Student: The target is a bacterial DUF3047 domain-containing protein, with this sequence: MPLARWSTDSAEIVERIAFRLRAEAPANSRLLLWARHGRSVLLHLTSLRVSIRNGWLLANLLVETEPTGRRLLQFVLYLGDDGDSDGTRAGATIHTDSREGGQLVQLWGEDLQRAVWDGVLDIVEGSLHLAESRHRGLPLSLLGFSCSGNQLHVDIQAGEGA

The starting design is an 89-residue minibinder: MLTIFLGKSSYEPIRKALKQQKDGGKKTLKIKDDNGKEVIFKFHLDEDGMLIIDVDVDEDEEDKAIKLLLKFLKSGSKEELEEFFKEDE

Here is the predicted structure of the unmutated complex.
Amino acid sequence: MPLARWSTDSAEIVERIAFRLRAEAPANSRLLLWARHGRSVLLHLTSLRVSIRNGWLLANLLVETEPTGRRLLQFVLYLGDDGDSDGTRAGATIHTDSREGGQLVQLWGEDLQRAVWDGVLDIVEGSLHLAESRHRGLPLSLLGFSCSGNQLHVDIQAGEGA
Amino acid sequence: MLTIFLGKSSYEPIRKALKQQKDGGKKTLKIKDDNGKEVIFKFHLDEDGMLIIDVDVDEDEEDKAIKLLLKFLKSGSKEELEEFFKEDE
């Protein structure tokens, strides 16, 4: 039984993912160009949307390269629902509806997925810090995180984790 | 006005060439579209070294400008991009 549960909606998740994508760019950046090895991708940052389903977090982002044009990428994260998993075994895939999108995923998918994950993990870490400030002197650990009720849930327990 | 920030895994040859310019890392790129109209891209570095590309176009022209920029960046070899961004003198 958790000591505490912190829950957040898609708006905060969008905000954290966008922060990770922007890195050092201004917080209101609309267009961000990533480039390496003679290849580039333009990120349409204001297109970022997050939907939360039981067990799943879905993130959509418009990206653009010269060979593929503008494509919608969907990041599908399995986080588990209430009582299903500890969330640490979450998996992720990237979907697109075209063969040209597959080339985008091959070139940039790992970097994009990392930003999405880092945004989710920022929320998990923030929730633990909030719990620590509220329960000073009590050792706390993450019990798990999951998605249900259109929210991301972070469950926190007393004691050291495994 | 269209503004594009160059983020993660930035184009290092462009950043390096701009840092070597004497007026603080500014360069103008002019590309003609299919109708012969010039689109002007102003490259510059902010105080933290972030590459910024400003394009003076109306909203209905942004998609064309983006396509021109991405085509330029794809077609340029490392040497061609370095040569373009070098100081003329």

How does it sit on the target?

Tutor: All structures and binding outcomes here are computed, not measured. The binder's first strand pairs with a target strand, with backbone hydrogen bonds from F5 to target L31 and L33, and from G7 to target L33. Y11, in the first helix, meets target A35, while M50, in the fourth strand, lies against target E24 and A25. The second helix lays I66, L70 and K74 on the target, and its E62 and D63 form salt bridges with target R30 and R70, respectively.

Student: What does L73V do in the binder?

Tutor: It is predicted to be neutral. L73, in the second helix, only grazes target L33, G38 and S40. Valine keeps the last two, and binder I4 loses contact with target L42. These contacts seem marginal, and the starting design remains the running best.

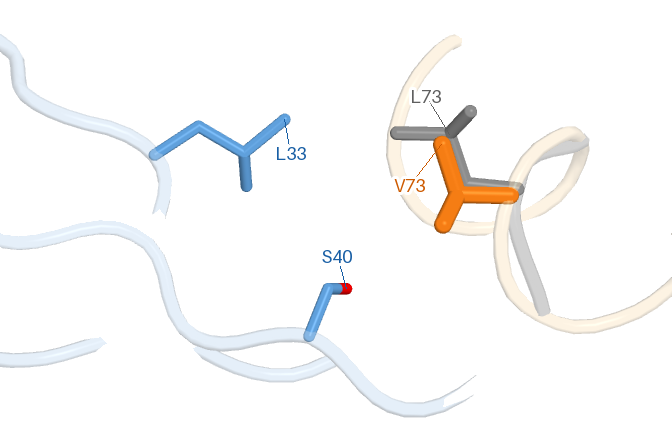
L73V near target L33 and S40, with the old side chain gray, the new one orange and target residues blue. In every panel, a dashed line is a polar contact in that particular model; only those that persist from model to model count as bonds in the text.

Student: What about F5Y+Y11F?

Tutor: The pair is predicted to improve binding and becomes the running best. Y5 keeps the phenylalanine's backbone bonds and its contacts with target A25, P26 and S29. F11 still meets target A35 and adds L33. Dropping the hydroxyl may suit that nonpolar patch, but neither edit can be credited alone.

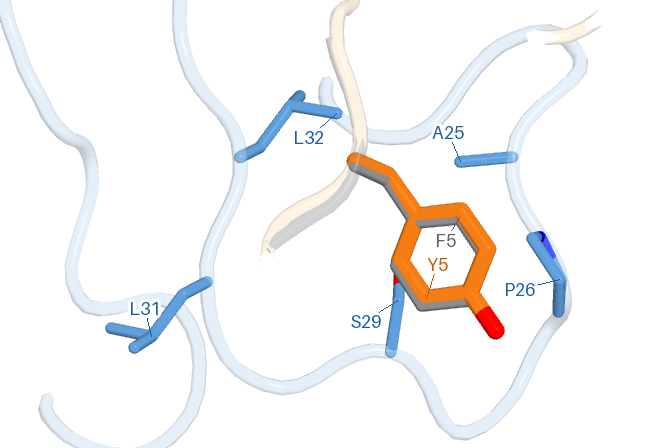
F5Y with target A25, P26, S29, L31 and L32.

Student: And L2E+D63W?

Tutor: This is expected to reduce affinity sharply, and no reliable bound arrangement emerges. L2 rested against target L31, a poor partner for a charge, and tryptophan cannot reproduce D63's salt bridge to target R70. Either edit could be responsible.

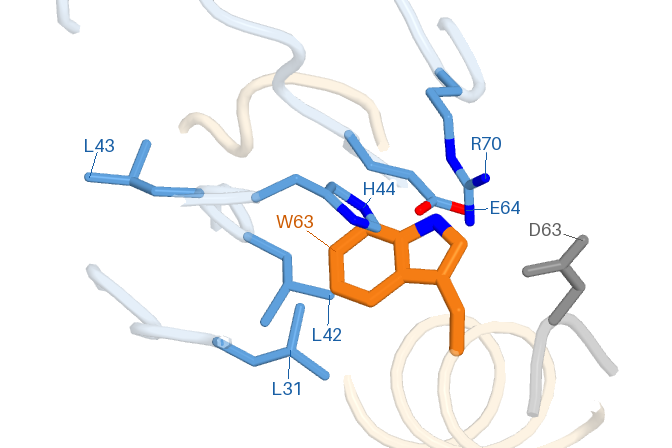
D63W overlaid on the earlier pose, near target L42, H44, E64 and R70.

Student: How does M50I+L73A fare?

Tutor: The calculation disfavors it. Isoleucine keeps target E24 but loses A25, and alanine gives up the light touch on target L33. Valine at 73 lost that touch at no apparent cost, which casts suspicion on M50I, though alanine is smaller still and could also matter.

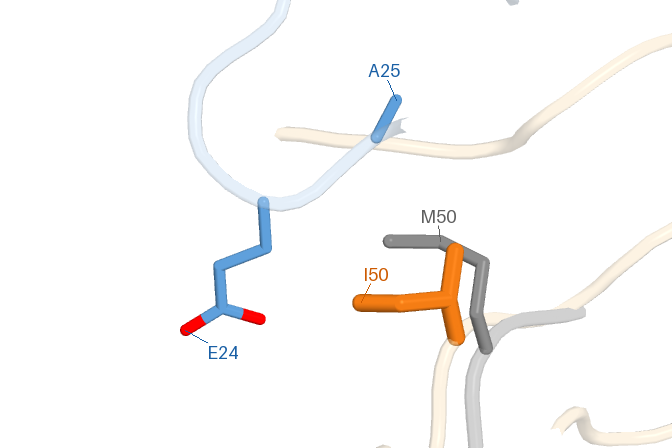
M50I beside target E24 and A25.

Student: What happens with L70N?

Tutor: It is predicted to impair binding severely. Binder L70 lies across target E64, T65 and E66, and with asparagine the complex cannot be modelled with confidence. Although those neighbors are polar, leucine probably covers their nonpolar parts, which a short amide does poorly.

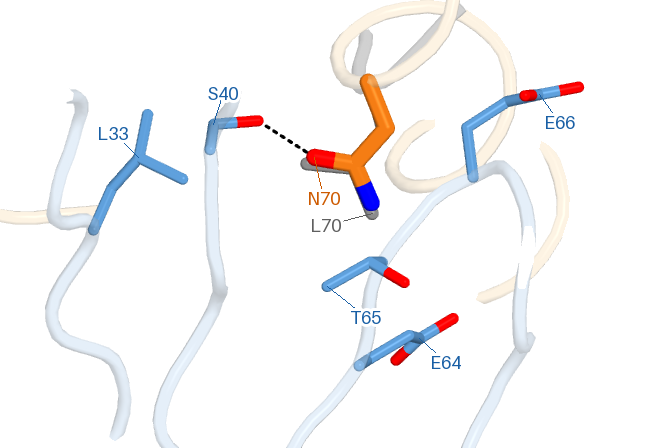
L70N with target L33, S40, E64, T65 and E66.

Student: And I4G?

Tutor: It is predicted to be strongly deleterious, leaving the binder's placement uncertain. In the starting design, I4 reaches from the first strand to target L31 and L42. Glycine removes that hydrophobic side chain and may also loosen the strand that pairs with the target.

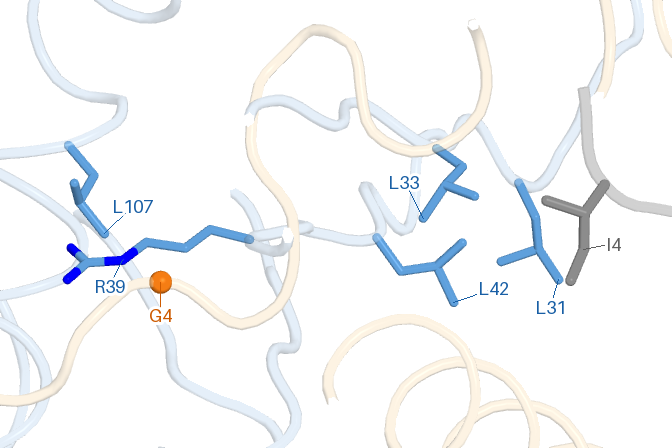
I4G overlaid on the earlier pose, near target L31, L33 and L42.

Student: What comes of F11P+M50L?

Tutor: Together they are expected to reduce affinity. Leucine preserves methionine's contacts with target E24 and A25, whereas proline has no lasting contact where F11 met target L33 and A35. Losing the ring, perhaps with distortion of the first helix, is the likelier cause, though it is not isolated.

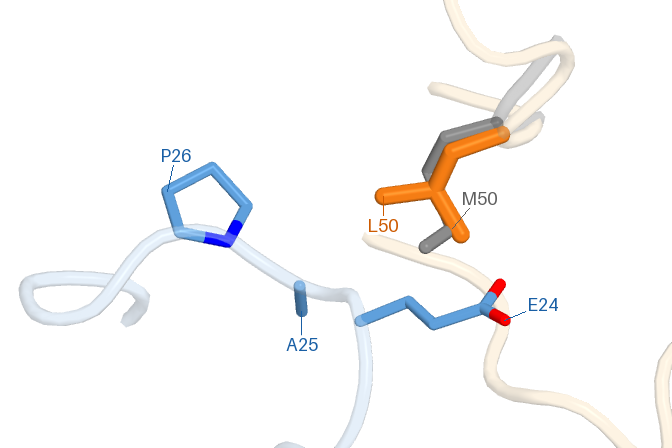
M50L beside target E24, A25 and P26.

Student: How about S10F+M50V?

Tutor: The calculation strongly disfavors this design and finds no dependable docking. S10, in the first helix, hydrogen-bonds to the backbone of target A35 and H37. Phenylalanine lacks its hydroxyl and may crowd the site, while valine shortens the reach toward target E24 and A25. Their effects cannot be separated.

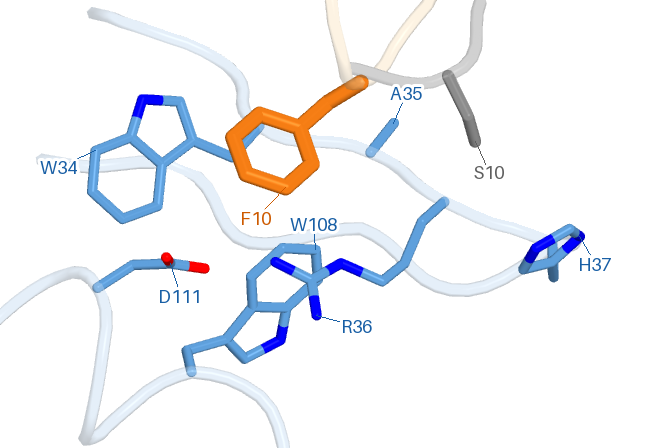
S10F overlaid on the earlier pose, near target W34, A35, R36 and H37.

Student: What does K74S do?

Tutor: It is predicted to be beneficial and joins F5Y+Y11F in the running best. Lysine formed a salt bridge with target E66, and serine touches the same residue without one. The contacts do not explain the gain, although exposed salt bridges often contribute little.

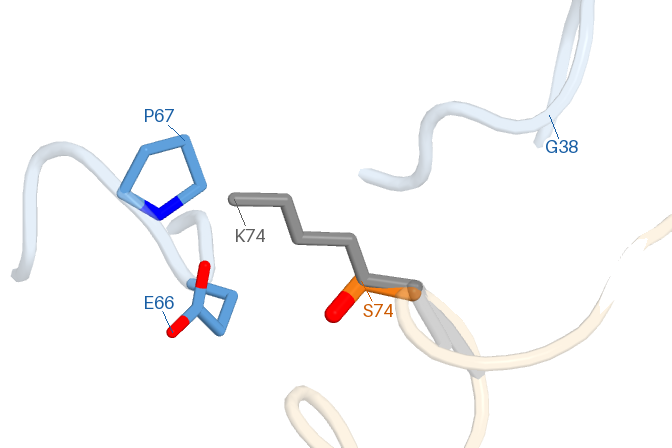
K74S with target G38, E66 and P67.

Student: And E62R?

Tutor: That edit is expected to reduce affinity greatly. E62 pairs with target R30, but arginine holds no consistent contact with the target. Reversing the charge presumably turns attraction into repulsion, so this salt bridge appears to matter much more than the one at 74.

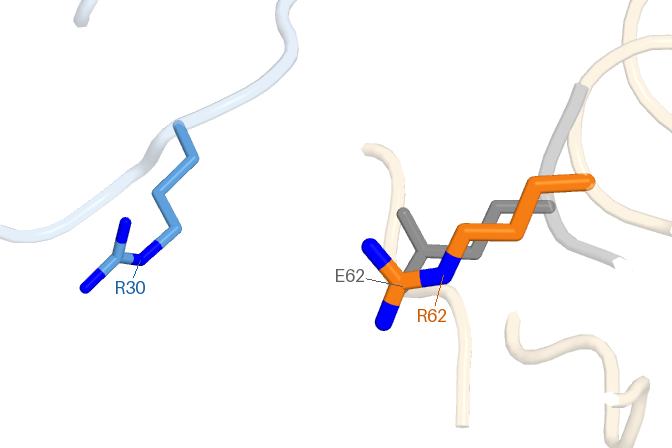
E62R beside target R30.

Student: What about E62F+L70P?

Tutor: It is predicted to impair binding heavily, with no trustworthy model of the complex. Phenylalanine cannot form the salt bridge to target R30. Proline removes the leucine covering target E64, T65 and E66, and may kink the second helix. Either could be enough.

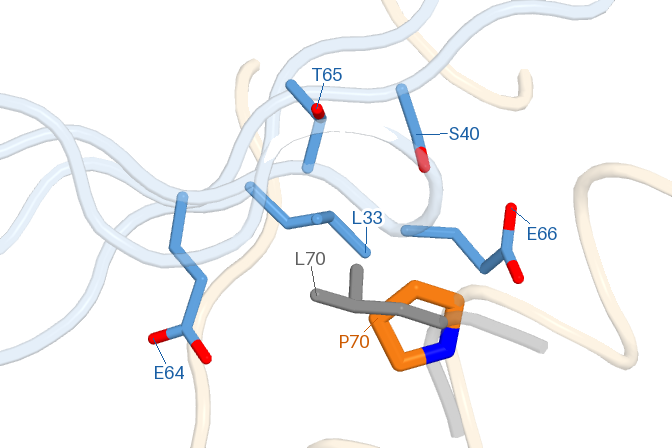
L70P overlaid on the earlier pose, near target S40, E64, T65 and E66.

Student: How does D63Y+S74Y turn out?

Tutor: It is predicted to be deleterious. Y63 lies against target R70 but loses the charge pairing, while Y74 keeps target E66 and adds P67. The extra surface may not repay the lost salt bridge, or bulk at 74 may itself be unwelcome.

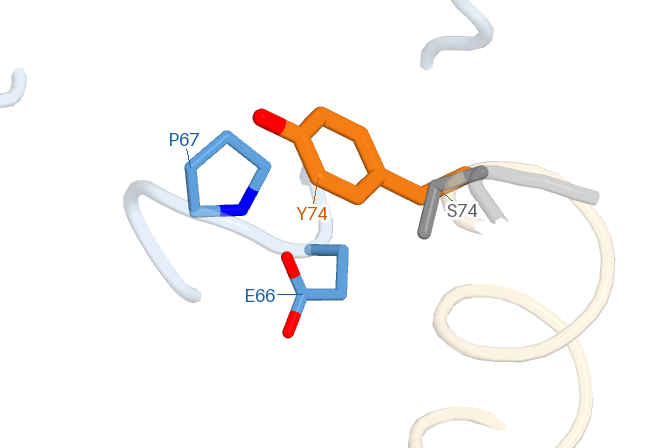
S74Y beside target E66 and P67.

Student: What happens with G7Q?

Tutor: The calculation favors it, and it is carried into the running best. Position 7, in the loop after the first strand, keeps its backbone bond to target L33, and glutamine now rests against target W34. The gain plausibly comes from covering that ring without disturbing the strand pairing.

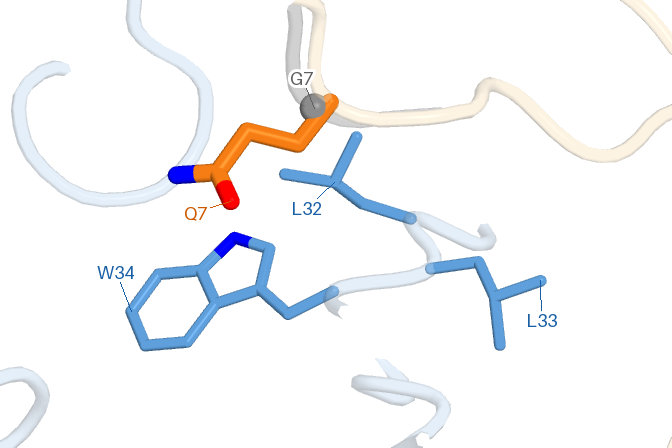
G7Q with target L32, L33 and W34.

Student: And Y5I+L70D?

Tutor: A large loss of affinity is expected, and the binding arrangement becomes uncertain. Isoleucine removes the ring lying against target A25, P26 and S29. Aspartate puts a negative charge near target E64 and E66. Since L70N alone was so costly in the predictions, this says little about isoleucine at 5.

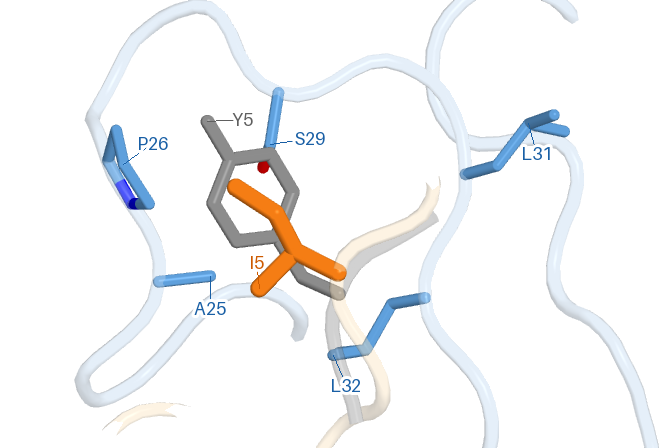
Y5I overlaid on the earlier pose, near target A25, P26, S29 and L31.

Student: What does L70H do?

Tutor: It is predicted to impair binding. Histidine touches target S40, V41, T65 and E66, and hydrogen-bonds to S40 and the backbone of E64. However, binder S74 loses target E66, and binder D63 comes close to the like-charged target E64. The new bonds apparently do not offset these shifts and the loss of leucine's nonpolar surface.

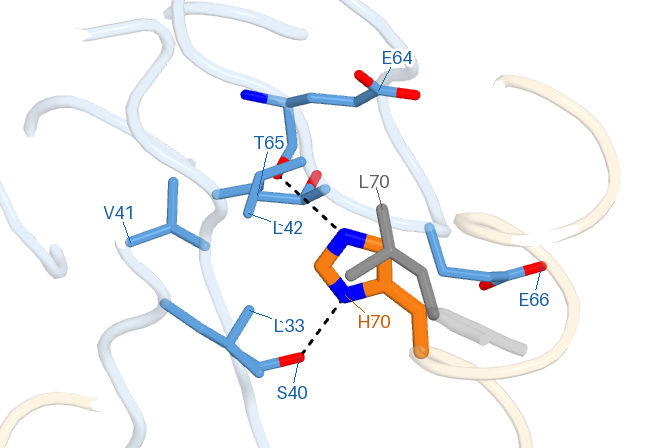
L70H with target S40, V41, E64, T65 and E66.

Student: How about L6Y+M50Y?

Tutor: This pair is disfavored by the calculation. Y6, in the first strand, retains target L33, and Y50 adds target P26 to E24 and A25. Binder L2 gains target L31, and binder Q7 and K8 gain target E24, but F11 loses target L33, W34 and A35. The larger rings may displace the first helix, trading away a useful hydrophobic contact.

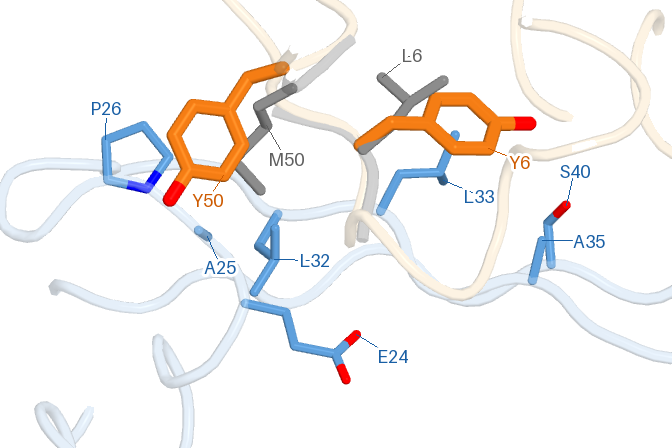
L6Y+M50Y with target E24, A25, P26, L33 and A35.

Student: Which design is best overall?

Tutor: The one carrying F5Y+G7Q+Y11F+K74S. It has a confidently modelled interface and is predicted to bind far better than the start.

Its sequence is: MLTIYLQKSSFEPIRKALKQQKDGGKKTLKIKDDNGKEVIFKFHLDEDGMLIIDVDVDEDEEDKAIKLLLKFLSSGSKEELEEFFKEDE

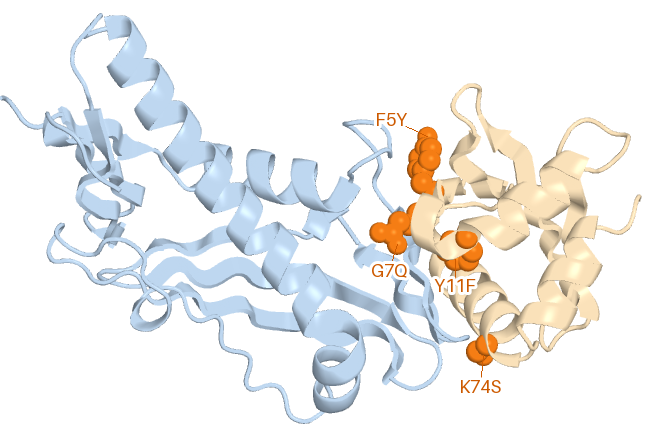
The final complex, with the target pale blue, the binder pale orange and the side chains that differ from the start as orange spheres.

Student: So what does this target want from a binder?

Tutor: The predictions favor a strand paired with target L31 and L33, with a hydrophobic side chain at binder position 4. The best design also has leucine at 6 and a ring at 5 against target A25 and P26. Just beyond, they favor glutamine at 7 against target W34. Serine at 10 and phenylalanine at 11 hold the region around target A35, and methionine stays at 50, although the evidence for positions 5, 6, 10, 11 and 50 comes from paired edits.

On the second helix, they favor leucine at 70 and an acid at 62 facing target R30, and probably another at 63 facing target R70. Serine is preferred to lysine at 74, and 73 tolerates valine. Avoid glycine at 4, a positive charge at 62, polar replacements at 70 and, more tentatively, proline in the contacting helices or added bulk that pulls F11 off the target.